# Reading an antibody–toxin interface through side-chain swaps

The target is a toxin from an uncultured bacterium, and the binder is an antibody Fv.

Target: MKYLDWDEKKNQKLISERGISFEEIKVAMESGKILDNFDHSNQTHYPGQKIMAVEINGYVYLVPYVEEKKKYFLKTIIPSRKATKKYLRR

Starting design: VH: EVQLVESGGGLVQPGGSLRLSCAASGLTLSSYSMRWVRQAPGKGLEWVSLIVISGTTVYADSVKGRFIISRHNSKNILYLQMNSLRAEDTAVYFCARQSGDGAADVWGQGTAVTVSA VL: DIQLTQSPSFLSASVGDRVTITCRASQGIDDEVAWYQQKPGRAPKLLIYAADFLQSGVPSRFSGSGSGTVFTLTISSLQPEDFATYYCQQAERIPWTFGQGTKLEIK

This is the structural model for those sequences.
């Protein structure tokens, strides 16, 4: 897997507002907790954007990202009730 | 199996300092976001602080500038350094592991802090 | 900050009863609610997260519901070990806040 990168201002906002960080995504990915990976449904407006479904301690997050030559650039972290039910059969 | 055990509580005078410890077993603290939550006698629960995996810290306004959350990764211990203590800091202090969707799924049994002249 | 108000603050009930506790948020928090049980001198125990997900190891008589600003915890058939204080917590935004608690006592 290519290395992970992100906007650190966005990361600090996620931490201060929601208590979750891109480093938690990185640890989950390194622990084999990527459950799915798919293209953004709106490729007209978001060409090349993909989404990871990532499990963190019993809940699933959707992580939009852009794939670049050497890295995956993470855009944000979205908690998903639907993905949690779908992938964890809850 | 997964267990958190707090220690270091006690009686302290206003303006004093105290360091709480939270020893973890059955989990690696550096792989989780961790919280301190307190409960004043006969009162409800109040979130105090957070340390995320990167080591970034967040504090409730009531303790900001006075309390410092930290961890020692090789010892697997979480700390809360409490400075400039006030009577309103009197509480049982719990450490807790952050779980999915911002809940806390593992709690210690707490350590009591009394701030009194 | 998001305030959570629980109702009732105190409830007296008998074993076998169906009990419902309500948590109201001062602003919308989607489904970002957790419920905890706490017995005297003990740590809180997570029961429900994300409004209606049952925590592993928690009996199925506990259930949660709600979205937006109003959430409920239901115990379908009260057992002797369920007499405790119950707290809701919002997880939408820091600072994480708790309801004032609902004390459930034996009638």
């Amino acid at each position: 897997m290519k290395y992970l990168d992100w906007d650190e201002k966005k990361n600090q906002k996620l931490i201060s507002e929601r208590g979750i960080s891109f480093e938690e995504i990185k640890v989950a990915m390194e622990s084999g907790k990527i459950l799915d990976n798919f293209d953004h449904s709106n490729q007209t407006h978001y060409p090349g954007q993909k989404i990871m479904a990532v499990e963190i301690n019993g809940y699933v997050y959707l992580v939009p990202y852009v794939e670049e030559k050497k890295k995956y650039f993470l855009k944000t972290i979205i908690p998903s009730r639907k993905a949690t039910k779908k992938y964890l059969r809850r | 199996e997964v267990q958190l055990v707090e220690s270091g509580g006690g009686l302290v005078q206003p303006g004093g300092s105290l360091r709480l410890s939270c020893a973890a077993s059955g989990l690696t603290l550096s792989s989780y976001s961790m919280r301190w939550v307190r409960q004043a006698p006969g009162k409800g629960l109040e979130w105090v602080s957070l340390i995320v995996i990167s080591g970034t810290t967040v504090y409730a306004d009531s303790v900001k500038g006075r309390f410092i959350i930290s961890r020692h990764n090789s010892k697997n211990i979480l700390y809360l350094q409490m400075n400039s203590l006030r009577a309103e800091d009197t509480a049982v202090y719990f450490c807790a592991r952050q779980s999915g969707d911002g809940a806390a799924d593992v709690w210690g049994q707490g350590t009591a802090v009394t701030v009194s002249a | 900050d998001i305030q959570l108000t629980q109702s009732p603050s105190f409830l007296s009930a008998s074993v076998g009863d169906r009990v419902t506790i309500t948590c109201r948020a001062s602003q919308g928090i989607d489904d970002e609610v957790a419920w905890y049980q706490q017995k005297p001198g003990r740590a809180p125990k997570l029961l429900i997260y994300a409004a209606d997900f049952l925590q592993s190891g928690v009996p199925s008589r506990f259930s949660g519901s709600g979205s937006g600003t109003v959430f409920t915890l239901t115990i379908s058939s009260l057992q002797p070990e369920d007499f405790a204080t119950y707290y809701c917590q919002q997880a939408e935004r820091i600072p994480w806040t708790f309801g004032q608690g609902t004390k459930l006592e034996i009638k």

All structures and outcomes here are computed, and none has been measured experimentally. H: and L: mark the binder's heavy and light chains, while target residues have no prefix. Numbering is sequential along each chain rather than following an antibody scheme.

At the start, CDR-H2 lies against the target's helical residues I15, E23, E24 and V27, while CDR-L3 meets S16, E17 and G19. CDR-H3 reaches N57, Y59 and Y61, and CDR-L2 covers Y59 and the basic helix carrying R81 and K85. Each design is compared with the incumbent, the best so far.

## 1. H:S54->G + H:D101->N

H:S54 in CDR-H2 rests on E23. H:D101 in CDR-H3 lies against Y59, and its backbone hydrogen-bonds to Y61.

This design ranks higher and becomes the incumbent. Glycine only grazes E23, asparagine keeps the aspartate's contacts, and H:V52 now reaches S21. Shedding a charge beside an aromatic ring may help, though neither swap is tested alone.

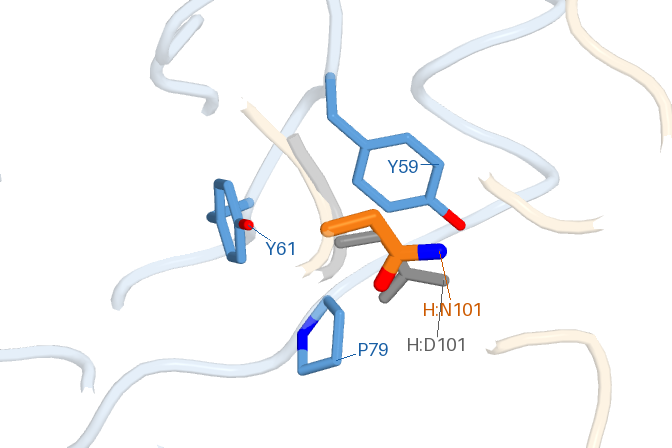
H:D101->N beside Y59, Y61 and P79, with the old side chain gray, the new one orange and target residues blue. Dashes in these pictures mark polar contacts in a single prediction; the text goes by what most predictions agree on, which may be fewer bonds.

## 2. H:L50->S

H:L50 in CDR-H2 sits against G19.

The design scores far below the incumbent and is dropped. No reliable pose emerges. A small polar serine may leave a cavity where leucine supports the surrounding loops.

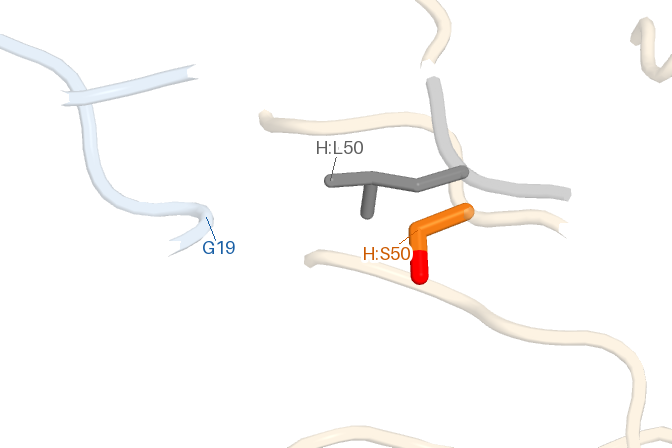
H:L50->S near G19.

## 3. H:S33->R + L:I94->P

H:S33 in CDR-H1 brushes E24. L:I94 in CDR-L3 contacts S16 and E17, sharing a backbone hydrogen bond with the latter.

Predicted binding is greatly reduced, so both swaps are discarded. The pose is too uncertain to read. Proline cannot donate a backbone hydrogen bond, and arginine may be too bulky, so either could be responsible.

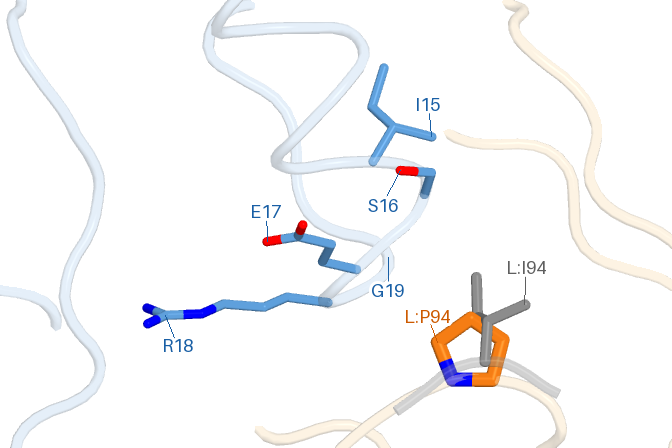
L:I94->P beside target residues I15 through G19.

## 4. L:F53->L

L:F53 in CDR-L2 lies across Y59, T84, K85 and R90.

Predicted affinity is higher, and leucine is carried forward. It gives up R90 and adds R81. Elsewhere, L:E32 forms a salt bridge with R18 and H:S33 hydrogen-bonds to E24, while CDR-H2 loses contacts with Q12, S21 and E23. The branched side chain probably fits better between the tyrosine ring and the helix.

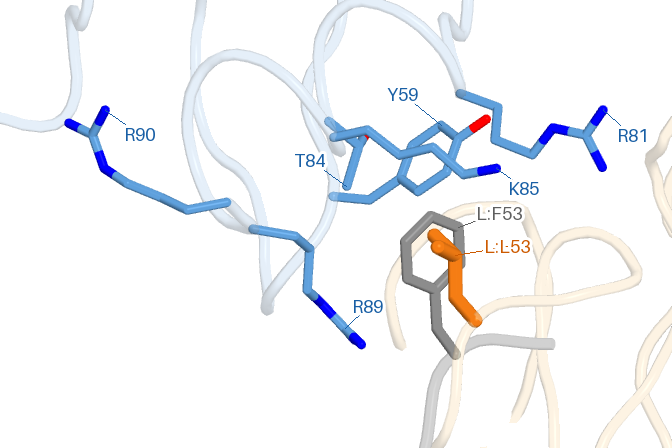
L:F53->L among Y59, R81, T84, K85, R89 and R90.

## 5. L:A51->L + L:W96->Y

L:A51 in CDR-L2 is in faint contact with R81, and L:W96 in CDR-L3 covers G19.

The predicted effect is strongly negative, and the incumbent stays. Tyrosine hydrogen-bonds to the R18 backbone, but leucine gains nothing. Backbone hydrogen bonds from H:Q98 and H:G100 to N57, and from L:A50 to R81, disappear. Either swap might shift the neighbouring loops.

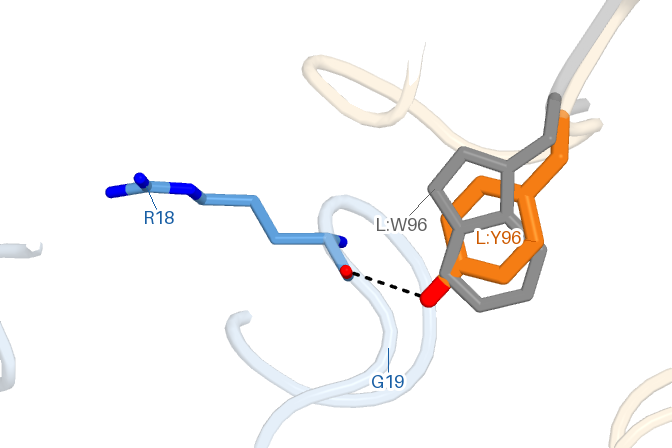
L:W96->Y beside R18 and G19.

## 6. H:Y32->N + H:S33->V

In CDR-H1, H:Y32 leans on N57 and H:S33 hydrogen-bonds to E24.

The pair scores above the incumbent and replaces it. Asparagine hardly reaches N57, while valine packs against E24. H:I53 regains E23, and L:W96 moves from G19 to R18. Nonpolar contact with the glutamate's stem may suit this spot, although the credit cannot be divided. H:L50 also leaves G19, suggesting that design 2 suffers from more than losing that contact.

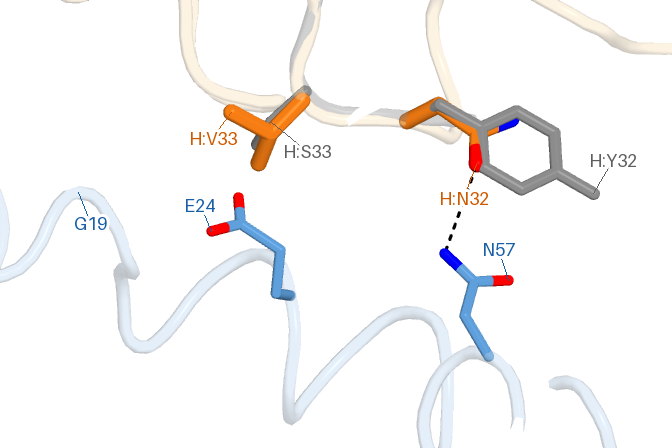
H:Y32->N + H:S33->V with G19, E24 and N57.

## 7. H:S31->N

H:S31 in CDR-H1 just skims V27.

Predicted binding is essentially unchanged, so serine stays. Asparagine makes fuller contact with V27, but a polar amide probably gains little from a hydrocarbon surface.

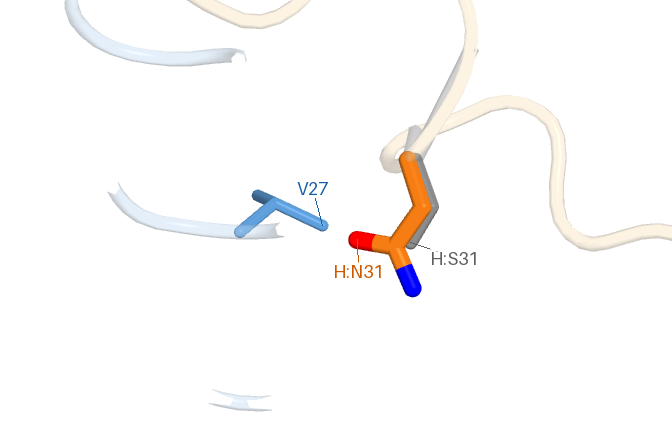
H:S31->N beside V27.

## 8. H:S99->W + H:N101->A

In CDR-H3, H:S99 lightly touches N57, while H:N101 contacts Y59 and bonds to Y61 through its backbone.

This design ranks about level and is not adopted. Tryptophan spreads over N57 and G58, alanine keeps Y59 but loses the Y61 bond, and L:W96 returns from R18 to G19. Gains and losses may cancel.

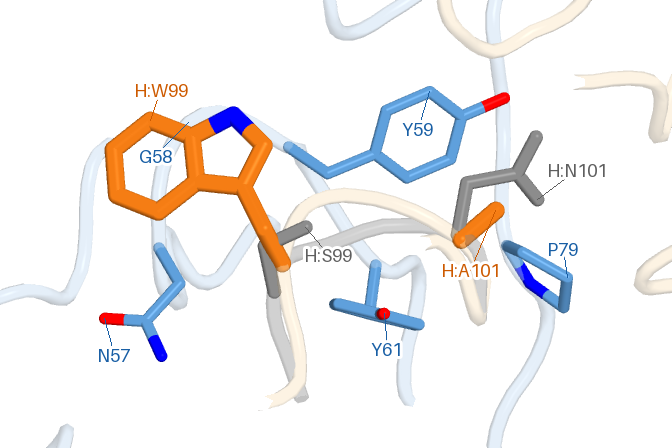
H:S99->W + H:N101->A near N57, G58, Y59, Y61 and P79.

## 9. H:V52->T + L:W96->F

H:V52 in CDR-H2 contacts I15 and S21, and L:W96 rests on R18.

Predicted affinity is lower, and neither swap is kept. Threonine holds I15 but loses S21, phenylalanine scarcely reaches R18, and L:L53 lets go of R81. Replacing a methyl with a hydroxyl beside the nonpolar I15 is one plausible cost.

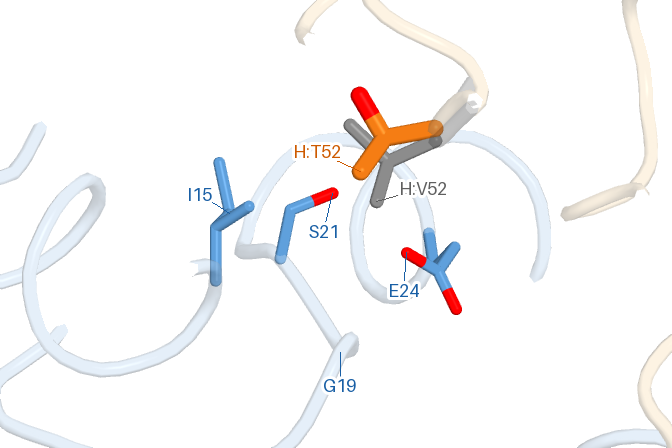
H:V52->T near I15, G19, S21 and E24.

## 10. L:A50->Y + L:D52->E

In CDR-L2, L:A50 sits against Y59 and R81, with a backbone hydrogen bond to R81. L:D52 forms salt bridges with R81 and K85.

The design ranks far lower and is set aside. Glutamate preserves the salt bridges, and tyrosine adds P79 and a hydrogen bond to the S80 backbone. However, the H:Q98–N57 and L:Y49–G58 bonds vanish, along with L:L53's contact with Y59. The large ring may wedge the surfaces apart, though it is not tested alone.

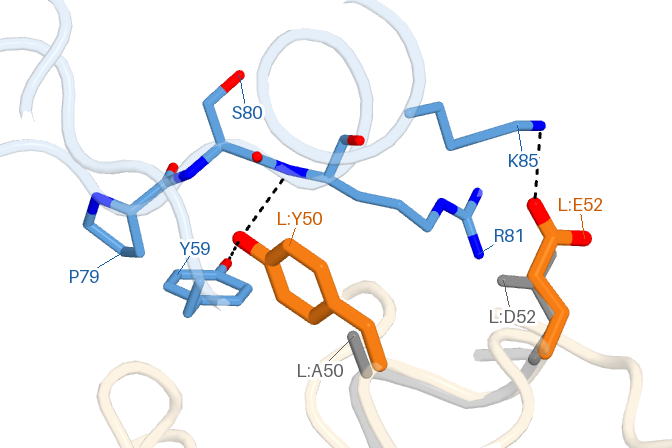
L:A50->Y + L:D52->E among Y59, P79, S80, R81 and K85.

## 11. L:L54->Y + L:R93->M

The backbone of L:L54 in CDR-L2 hydrogen-bonds to R89, and L:R93 in CDR-L3 forms a salt bridge with E17.

Predicted affinity hardly moves, and the incumbent stands. Tyrosine makes no lasting contact, methionine only grazes E17, and L:Y49 loses its bond to R89. These polar interactions may contribute little because water competes for them.

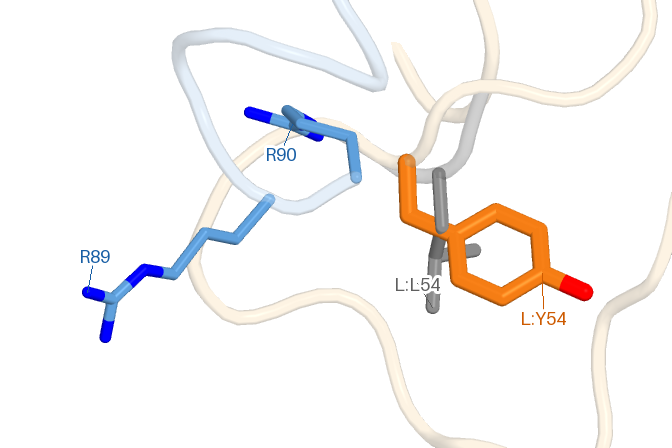
L:L54->Y near R89 and R90.

## 12. L:E32->A + L:W96->F

L:E32 in CDR-L1 now brushes P79, and L:W96 lies against R18.

The design scores about the same and is not carried forward. Alanine falls out of contact, phenylalanine keeps R18, and H:L50 regains G19. Phenylalanine is tolerated here, which points toward H:V52->T as the likelier cost in design 9.

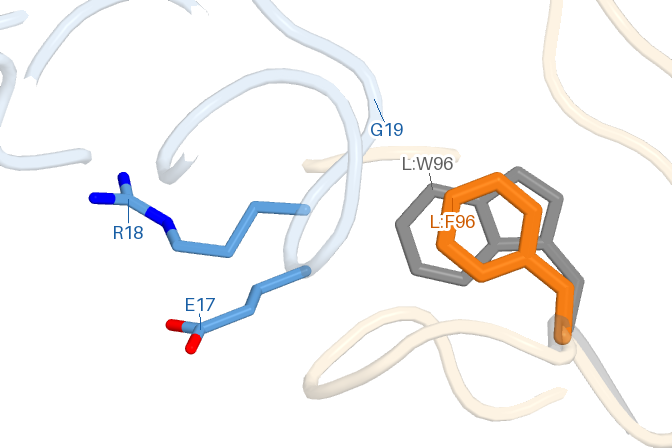
L:W96->F beside E17, R18 and G19.

## 13. H:N32->G + H:G100->T

H:N32 skims N57. H:G100 in CDR-H3 sits close to I56, N57, Y59 and Y61, touching each lightly.

Predicted binding is sharply reduced, and the swaps are dropped. The new glycine has no stable contact, and threonine retains only a light touch on Y61. A branched side chain may not fit where H:G100 approaches the target, although a loosened CDR-H1 could also contribute.

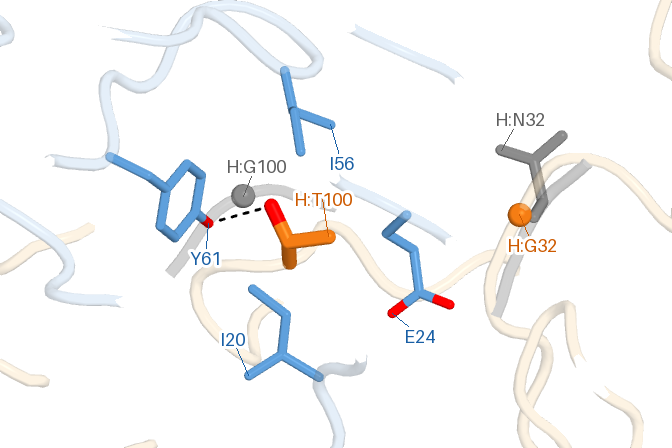
H:N32->G + H:G100->T with I20, E24, I56 and Y61, the old binder overlaid on the new pose.

## 14. L:D31->Y + L:L53->G

L:D31 in CDR-L1 forms a salt bridge with R81. L:L53 nestles among Y59, R81, T84 and K85.

This design scores below the incumbent, which remains. Tyrosine touches R81 without pairing its charge, and glycine abandons leucine's contacts. L:Y49 loses its bonds to G58 and R89, and L:A50 no longer packs against R81. Lost charge pairing and an emptied pocket are both plausible causes.

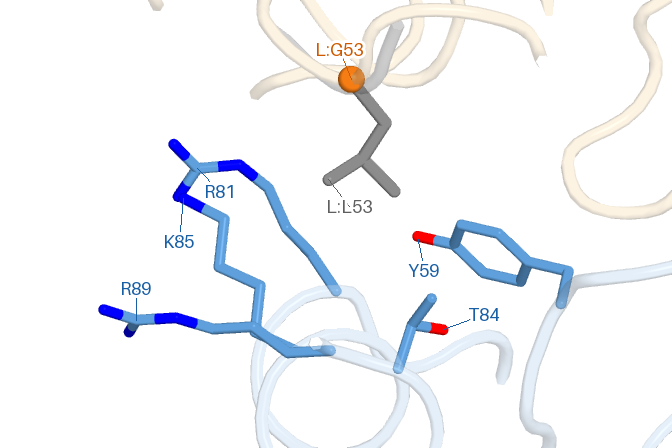
L:L53->G among Y59, R81, T84, K85 and R89.

## 15. H:T56->I + L:Y49->R

H:T56 in CDR-H2 contacts I15. The framework residue L:Y49 lies against Y59 and hydrogen-bonds to R89 and the G58 backbone.

Predicted affinity is much lower, so neither swap is retained. Isoleucine keeps I15, while arginine bonds to the N57 and G58 backbones but loses Y59 and R89. H:G100 gains a bond to Y61, but the H:Q98–N57 and L:L54–R89 bonds go. Arginine is the likelier cause, since it removes a ring and brings positive charge near a basic helix.

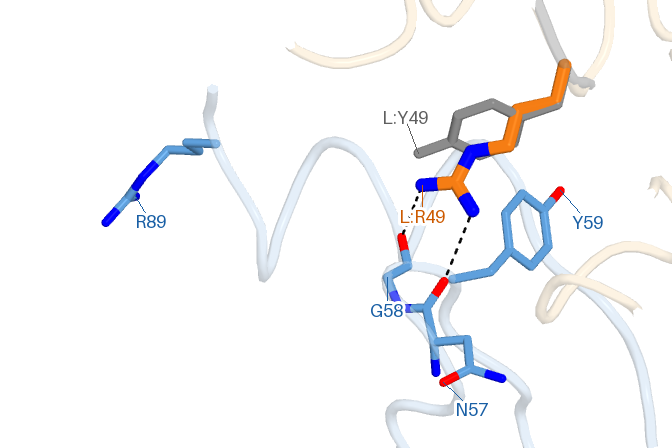
L:Y49->R beside N57, G58, Y59 and R89.

## The overall best

Design 6 is the best, ranking far higher than the start with a confidently predicted interface. It carries H:Y32->N + H:S33->V + H:S54->G + H:D101->N + L:F53->L.

Final design: VH: EVQLVESGGGLVQPGGSLRLSCAASGLTLSSNVMRWVRQAPGKGLEWVSLIVIGGTTVYADSVKGRFIISRHNSKNILYLQMNSLRAEDTAVYFCARQSGNGAADVWGQGTAVTVSA VL: DIQLTQSPSFLSASVGDRVTITCRASQGIDDEVAWYQQKPGRAPKLLIYAADLLQSGVPSRFSGSGSGTVFTLTISSLQPEDFATYYCQQAERIPWTFGQGTKLEIK

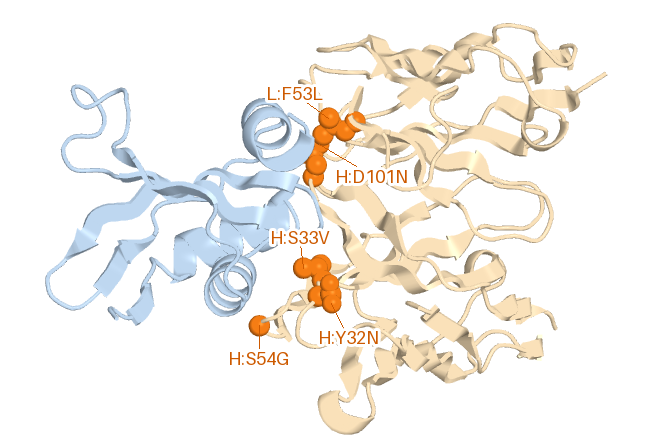
The final complex, with the target pale blue, the binder pale orange and changed side chains as orange spheres.

## What this target wants

Around Y59 and the basic helix, the predictions favor an aromatic L:Y49, a small L:A50, an aliphatic L:L53, and acidic L:D31 and L:D52 facing R81 and K85. Across I15 to V27, they favor nonpolar side chains at H:V33, H:L50, H:V52 and H:I53, with L:I94 bonded to the E17 backbone and tryptophan or phenylalanine at L:96. Between these patches, they favor a compact H:G100, a neutral H:N101 and an intact H:Q98–N57 backbone bond.

They argue against bulk at L:50, L:51 or H:100, positive charge at L:49, proline at L:94, and polar replacements at H:50 or H:52. Only the serine at H:50 is tested alone, so the other warnings are inferences from paired swaps. Added contacts offer little predicted benefit when they displace the hydrogen bonds around N57 and G58.